# A nanobody against 16 kDa phloem protein 1

The target is 16 kDa phloem protein 1 from Brassicaceae: MAVGILEVSLISGKGLKRSDFLGKIDPYVEIQYKGQTRKSSVAKEDGGRNPTWNDKLKWRAEFPGSGADYKLIVKVMDHDTFSSDDFIGEATVHVKELLEMGVEKGTAELRPTKYNIVDSDLSFVGELLIGVSYSLLQDRGMDGEQFGGWKHSQVD

The starting nanobody, numbered sequentially rather than by an antibody scheme, is: QVQLVESGGGLVQAGGSLRLSCAASGLTFSDYANGWFRQAPGKEREFVAAILVDGSTYYADSVKGRFTISRDNSKNTQYLQMNSLKPEDTAVYYCAAVSESGRSYGGRYAYWGQGTQVTVSS

In silico complex, binder last:
Amino acid sequence: MAVGILEVSLISGKGLKRSDFLGKIDPYVEIQYKGQTRKSSVAKEDGGRNPTWNDKLKWRAEFPGSGADYKLIVKVMDHDTFSSDDFIGEATVHVKELLEMGVEKGTAELRPTKYNIVDSDLSFVGELLIGVSYSLLQDRGMDGEQFGGWKHSQVD
Amino acid sequence: QVQLVESGGGLVQAGGSLRLSCAASGLTFSDYANGWFRQAPGKEREFVAAILVDGSTYYADSVKGRFTISRDNSKNTQYLQMNSLKPEDTAVYYCAAVSESGRSYGGRYAYWGQGTQVTVSS
Repeated sequence: MAVGILEVSLISGKGLKRSDFLGKIDPYVEIQYKGQTRKSSVAKEDGGRNPTWNDKLKWRAEFPGSGADYKLIVKVMDHDTFSSDDFIGEATVHVKELLEMGVEKGTAELRPTKYNIVDSDLSFVGELLIGVSYSLLQDRGMDGEQFGGWKHSQVD
Repeated sequence: QVQLVESGGGLVQAGGSLRLSCAASGLTFSDYANGWFRQAPGKEREFVAAILVDGSTYYADSVKGRFTISRDNSKNTQYLQMNSLKPEDTAVYYCAAVSESGRSYGGRYAYWGQGTQVTVSS
């Protein structure tokens, strides 16, 4: 088992819309990986339909990790000061091959790529530009601790 | 090659029930937003129900409370349970899976089944 940093570069969105709303939106993104959620900043300028975030979101990622599922669930939300935030759409980024390569070579990346987002009625409601990288943490679990790194150095 | 195959359609009396199934090969349903659409003769295809990657479900107002979408990941199959059927539900029902990946617009963003007929007699 290896441990590294999974980093999402949330760059921008384009053509974001709420299906029942023509007004200004204040979009932000929640990204979940293996039950852990990170949030971007809220974009508040230019009506919010073509936001630029340039946020970096990070997780500690074990590989192999718990379960077999290695995906980022990406949700675009519309922040509302006076009520619950509204769901705009969802995208998914699969990272298993990225993690495999990153563990093997120490680092790996998926170049910034456009991902369509899908709303609650399966319509496309814009796109996000997302890059992903992985960096293996220092070799604390090198060959001398062959049992998946420093986990065996854990003292009761 | 991706294939979505619907089954479970047929003729039923108003007030009856049917369960539609959609089995996938060449893709894994849990990796996609997926759902059901329907098209009656002379009408546009309309949304019926969706299940998103996070498991959240959504329904058209016309079927809310009567239809239930579900997914069995061990069988790579999604289902539409249709209860309290009305003549207005008569349509060809299509299973769909919608990719959120970064494939180009010229690539397929949605996969569709061939459709299964549901006919509700009054």

All structures and effects on binding described here are computational predictions, not measurements.

## CDR2 and the flanking loops

Leu52Thr is likely a large setback for predicted binding. In the binder's CDR2, Leu52 packs against target Phe87 and Glu90, whereas threonine only grazes them. The shorter, more polar side chain probably leaves this space underfilled. The starting design remains the running best.

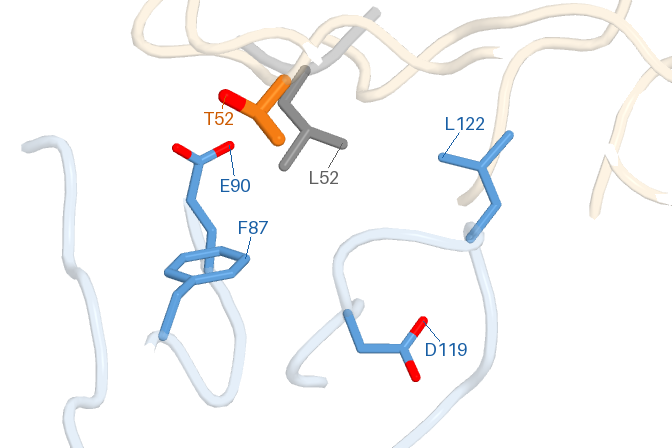
Leu52Thr near target Phe87, Glu90 and Leu122, with the old side chain gray, the new one orange and target residues blue. Only one of the repeated predictions is pictured each time, with dashes for its possible hydrogen bonds; only those that persist from model to model count as bonds in the text.

Introduced into the binder together, Asp31His/Ser99Asp/Gly102Asp give a predicted affinity that is badly compromised. In CDR1, Asp31 forms a salt bridge with target Lys71 and rests against His94, though it also lies near the like-charged Asp69. The two CDR3 residues make only glancing contact. The variant has no reliable modelled pose. Losing the salt bridge may matter, but the three effects cannot be separated, and none of the mutations is kept.

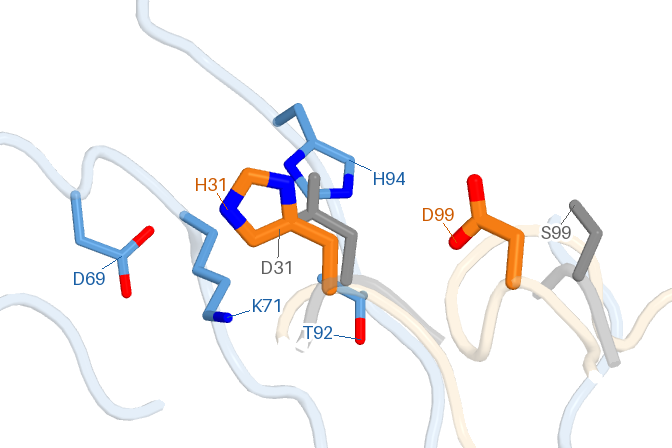
Asp31His and Ser99Asp laid onto the earlier pose, with target Asp69, Lys71, Thr92 and His94.

The Tyr109Lys substitution in CDR3 is predicted to reduce affinity for the target. The tyrosine lies against target Asn116 and Phe124, while lysine merely brushes Phe124. A flexible, charged chain seems a poor substitute for the flat ring in this design, so tyrosine stays.

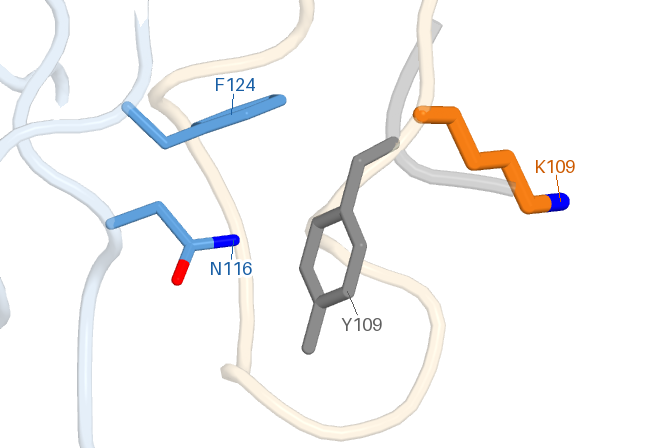
Tyr109Lys with target Asn116 and Phe124.

## Around target Leu122 and Ser120

Here is the call for Ala50Val: predicted binding is sharply down. The methyl group of this CDR2 alanine sits against target Leu122, and with valine the complex cannot be modelled with confidence. Valine is more hydrophobic, but its branched side chain probably needs more room than is available. Alanine is retained.

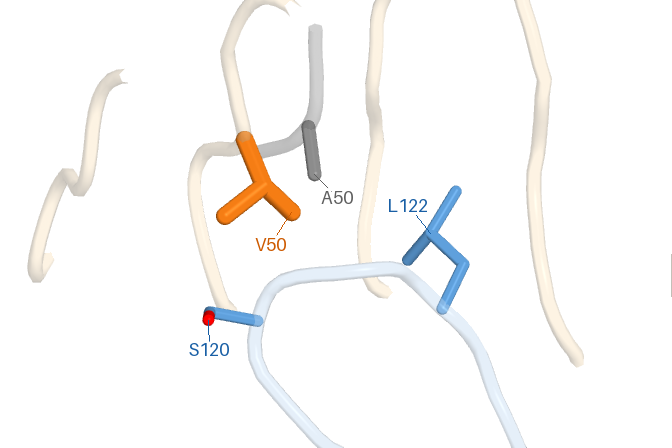
Ala50Val with target Ser120 and Leu122.

For the Asn34Phe variant, the interface is predicted to bind far worse. Asn34, in CDR1, has only marginal contact with target Leu122. A ring might seem a natural partner for leucine, yet no dependable pose emerges. It may crowd the interface or disturb the binder's own packing, and the mutation is dropped.

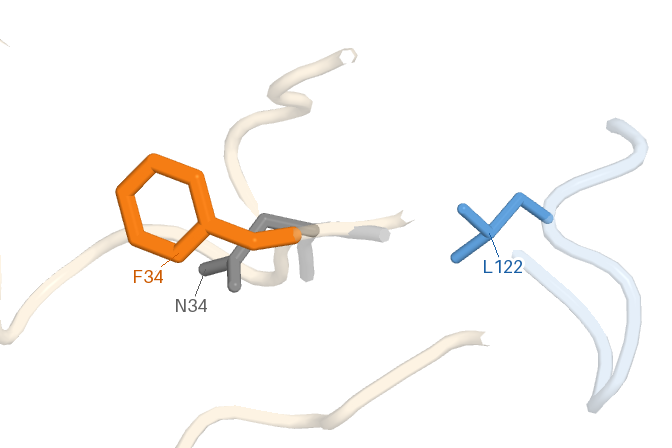
Asn34Phe laid onto the earlier pose, with target Leu122.

In silico, Tyr58Leu should greatly lower affinity for the target. Tyr58, in CDR2, leans on target Ser120, and the leucine variant has no trustworthy placement. That modest contact does not readily explain so large a loss, although a purely aliphatic group may suit this polar target loop poorly. Tyrosine stays.

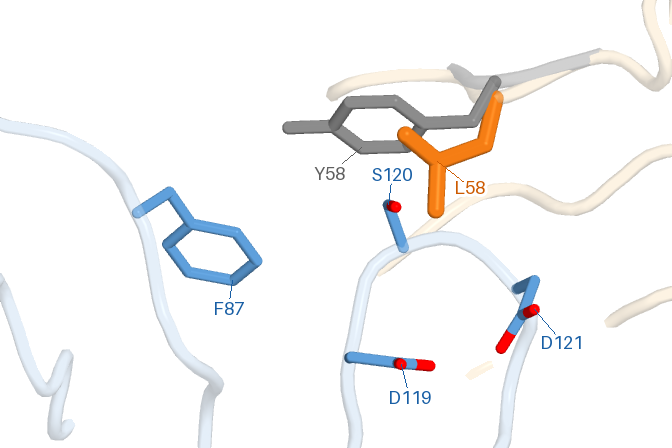
Tyr58Leu laid onto the earlier pose, with target Phe87 and Asp119 to Asp121.

Gly35Trp is likely a severe setback for predicted binding. Gly35, at the end of CDR1, is just within reach of target Leu122, and the tryptophan variant cannot be positioned reliably. A gap beside a glycine need not be large enough for an indole ring, so crowding is a reasonable guess. The starting design is still the running best.

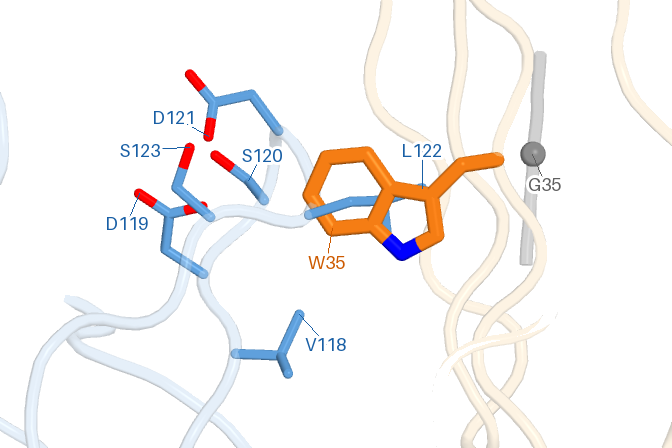
Gly35Trp laid onto the earlier pose, with target residues Val118 to Ser123.

## The base of CDR3 and its neighbours

Introduced into the binder, Glu100Ile gives a predicted affinity that is improved. This CDR3 glutamate packs against target Ala91 and Val118 but brings its negative charge close to Glu90. Isoleucine keeps that packing, extends it to Glu90 and Thr92, and forms a backbone-to-backbone hydrogen bond with Thr92. Binder Val53 also trades contact with target Ile73 for Thr92. Removing the repulsion while adding nonpolar surface plausibly explains the gain, and this design becomes the running best.

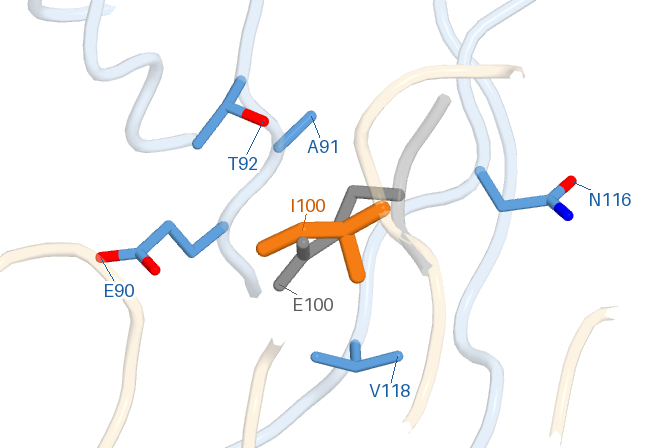
Glu100Ile with target Glu90, Ala91, Thr92, Asn116 and Val118.

The Asn34Glu/Gly35Ala/Val98Ile substitutions are predicted to reduce affinity drastically. All three binder positions face target Leu122: the CDR1 pair lightly, and Val98 of CDR3 through direct packing. No convincing pose is found. Each mutation adds bulk and one puts a charge near a hydrophobic residue, which fits the idea of a tight site without identifying a culprit. All three are discarded.

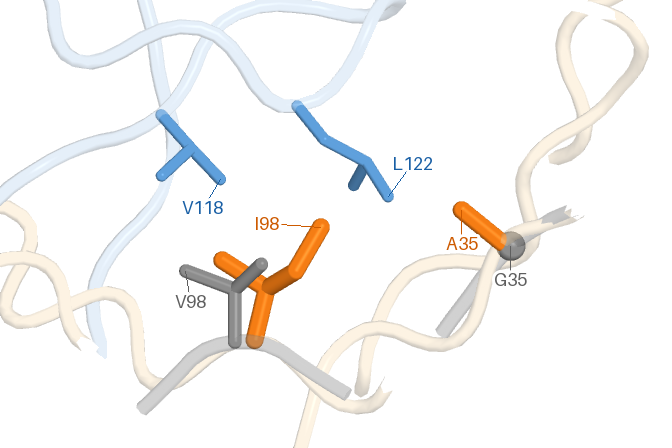
Val98Ile and Gly35Ala laid onto the earlier pose, with target Val118 and Leu122.

Here is the call for Ser99Asp, this time alone: predicted binding is up. Ser99 has no stable target contact in the running best, and aspartate only skims target Phe124, so direct contacts do not explain the gain. Elsewhere, binder Val53 regains target Ile73, binder Tyr58 reaches Phe87, and binder Asp54 stops packing against Glu90. A small shift in loop shape or docking is possible. Asp99 joins the running best, showing that a mutation from a losing combination can help in another setting.

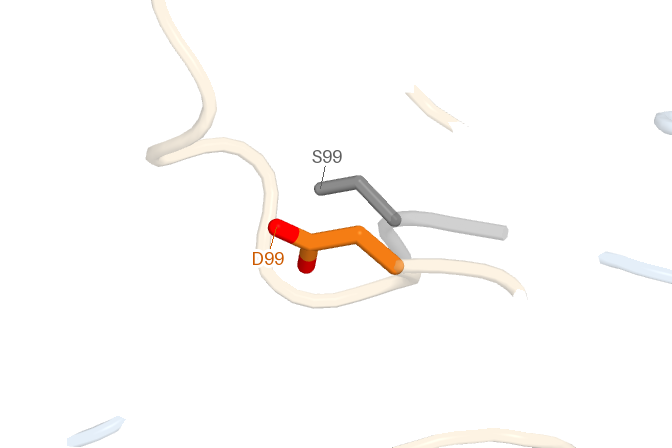
Ser99Asp, with no target residue close enough to be drawn.

## CDR2 against target Lys75 and Glu90

For the Asp54Ser variant, the interface is predicted to bind essentially no differently. Asp54 packs against target Ile73 and Lys75 and forms a salt bridge with the latter, but sits near the negative Glu90. Serine gives up the packing and salt bridge, keeps the backbone hydrogen bond to Glu90 and adds a side-chain one. Binder Val53 loses target Thr92. Lost attraction and relieved repulsion may roughly cancel, and the running best is unchanged.

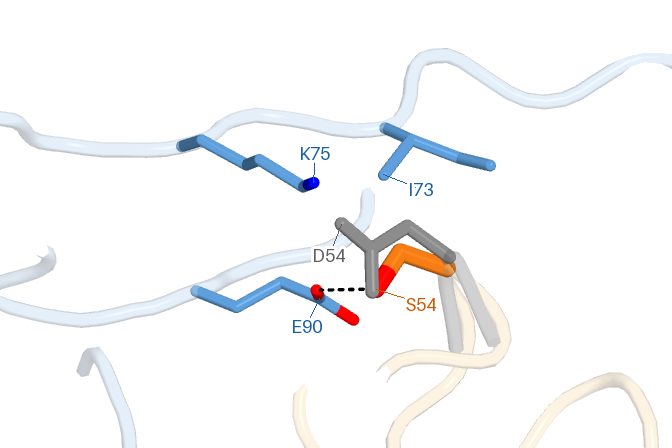
Asp54Ser with target Ile73, Lys75 and Glu90.

In silico, Leu52Phe/Asp54Ser/Tyr109Lys should raise affinity for the target. Phe52 keeps leucine's contacts with target Phe87 and Glu90 and also reaches Val118, Ser120 and Leu122. Ser54 again hydrogen-bonds to Glu90, while Lys109 loses most of tyrosine's contact with Phe124. Binder Phe47 and Val98 pick up target Leu122 and Val118, respectively, and binder Ser56 hydrogen-bonds to Lys75.

Tried singly in earlier designs, Asp54Ser was neutral and Tyr109Lys unfavorable. Better filling by Phe52 is therefore a tempting explanation, consistent with the loss on threonine, but no design isolates it. All three mutations enter the running best.

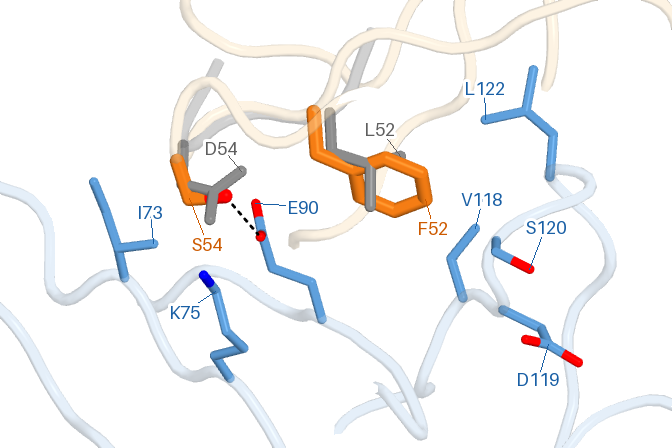
Leu52Phe and Asp54Ser with target Lys75, Glu90, Val118, Ser120 and Leu122.

## CDR3 along the target strands, with CDR2 alongside

Gly102Ser is likely a wash for predicted binding. In the running best, this CDR3 glycine hydrogen-bonds to target Asn116 through its backbone. Serine preserves the backbone-to-backbone bond and bonds through its side chain too, while the backbone of binder Arg103 also engages Asn116. Extra hydrogen bonds may bring little when they replace bonds to water. Glycine stays.

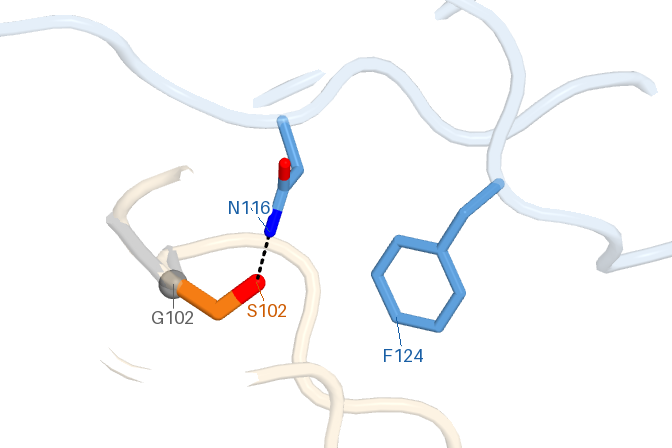
Gly102Ser with target Asn116 and Phe124.

Introduced into the binder, Tyr58Asn/Gly102Ser/Arg103Thr give a predicted affinity that is about conserved. Asn58 loses tyrosine's contact with target Phe87 but stays against Ser120, hydrogen-bonding to its backbone and to Asp121. Ser102 behaves as before. In CDR3, Thr103 packs against target Thr113 and Tyr115 as arginine does, and adds a backbone bond to Asn116. Binder Ser56 and Tyr105 gain target Phe87 and Thr113, respectively. A ring at 58 thus seems dispensable here, perhaps because polar bonds compensate. The running best stands.

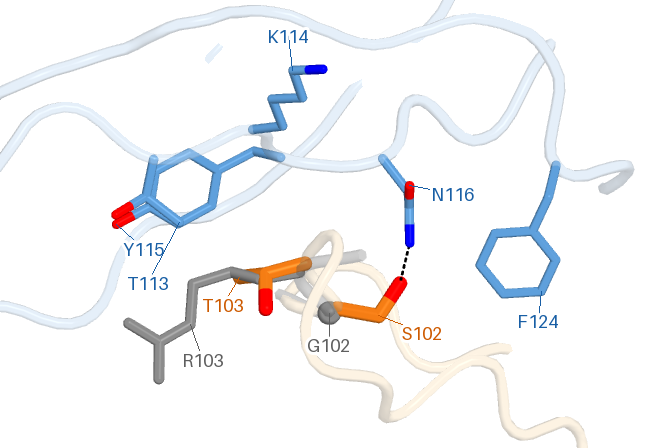
Arg103Thr and Gly102Ser with target Thr113 to Asn116 and Phe124.

The Ser54Met/Tyr58Ile/Ile100His substitutions are predicted to reduce affinity steeply. They remove the serine hydroxyl that bonds to target Glu90, the ring against Phe87 and Ser120, and the isoleucine packed among Glu90, Ala91, Thr92 and Val118. The modelled pose becomes too uncertain to interpret. Ile58 recalls the unfavorable Leu58, but any of the three could be responsible, and none is adopted.

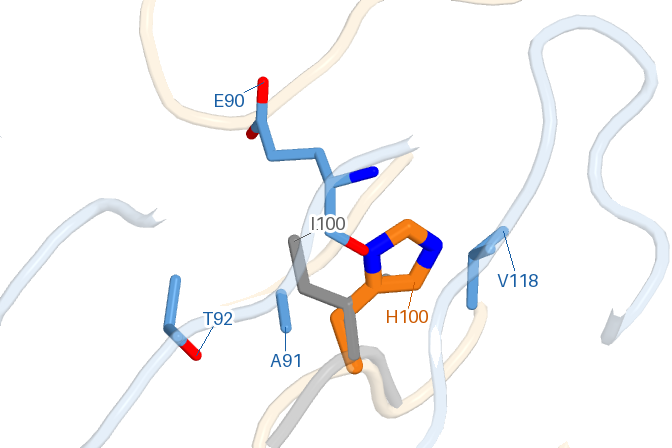
Ile100His laid onto the earlier pose, with target Glu90, Ala91, Thr92 and Val118.

Here is the call for Val53Leu/Ser104Asp/Arg108Lys: predicted binding is down. In CDR2, Leu53 keeps valine's packing against target Lys71, Ile73 and Thr92 and its backbone bond to Glu90. In CDR3, Asp104 loses serine's backbone bonds to target Lys114 and Asn116, and Lys108 loses arginine's contact with Phe124. Binder Gly102 and Val98 also release target Asn116 and Val118, respectively, although binder Arg103 gains His94. The pattern suggests that CDR3 loosens, without showing which mutation causes it. These changes are not kept.

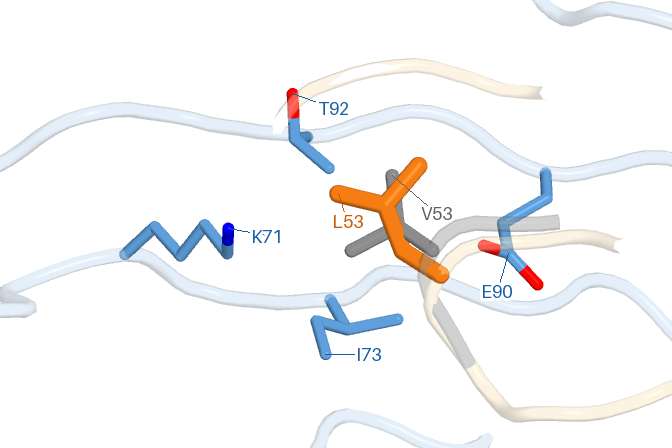
Val53Leu with target Lys71, Ile73, Glu90 and Thr92.

## What the target asks of a binder

The best design overall carries Leu52Phe/Asp54Ser/Ser99Asp/Glu100Ile/Tyr109Lys. It has a confidently modelled interface and is predicted to bind far better than the start.

Its sequence is: QVQLVESGGGLVQAGGSLRLSCAASGLTFSDYANGWFRQAPGKEREFVAAIFVSGSTYYADSVKGRFTISRDNSKNTQYLQMNSLKPEDTAVYYCAAVDISGRSYGGRKAYWGQGTQVTVSS

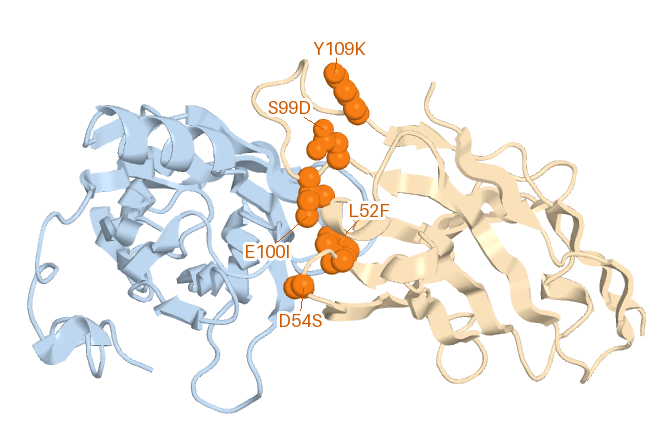
The final complex, with the target pale blue, the binder pale orange and side chains that differ from the start as orange spheres.

The predictions favor a closely fitted hydrophobic centre. Binder position 52 suits a large nonpolar residue, with phenylalanine spanning target Phe87, Val118 and Leu122. Position 100 favors isoleucine over an acid beside target Glu90. Binder Phe37, Phe47, Ala50 and Val98 surround target Leu122, and every design that adds bulk at binder position 34, 35 or 50 fares much worse.

Around that centre, the modelled interface relies on polar contacts and backbone pairing. Binder Asp31 meets target Lys71, the backbone of binder Val53 bonds to Glu90, and binder Gly102 and Ser104 pair with target Asn116 and Lys114. Position 54 accepts aspartate or serine, and 102 accepts glycine or serine. Position 58 works with tyrosine or, in combination, asparagine. Asp99 is favored for reasons that remain unclear, while Lys109 has no demonstrated benefit of its own.

The predictions argue against a small polar residue at 52, aliphatic replacements at 58, crowding near target Leu122, and changes that pull CDR3 away from target Lys114 and Asn116.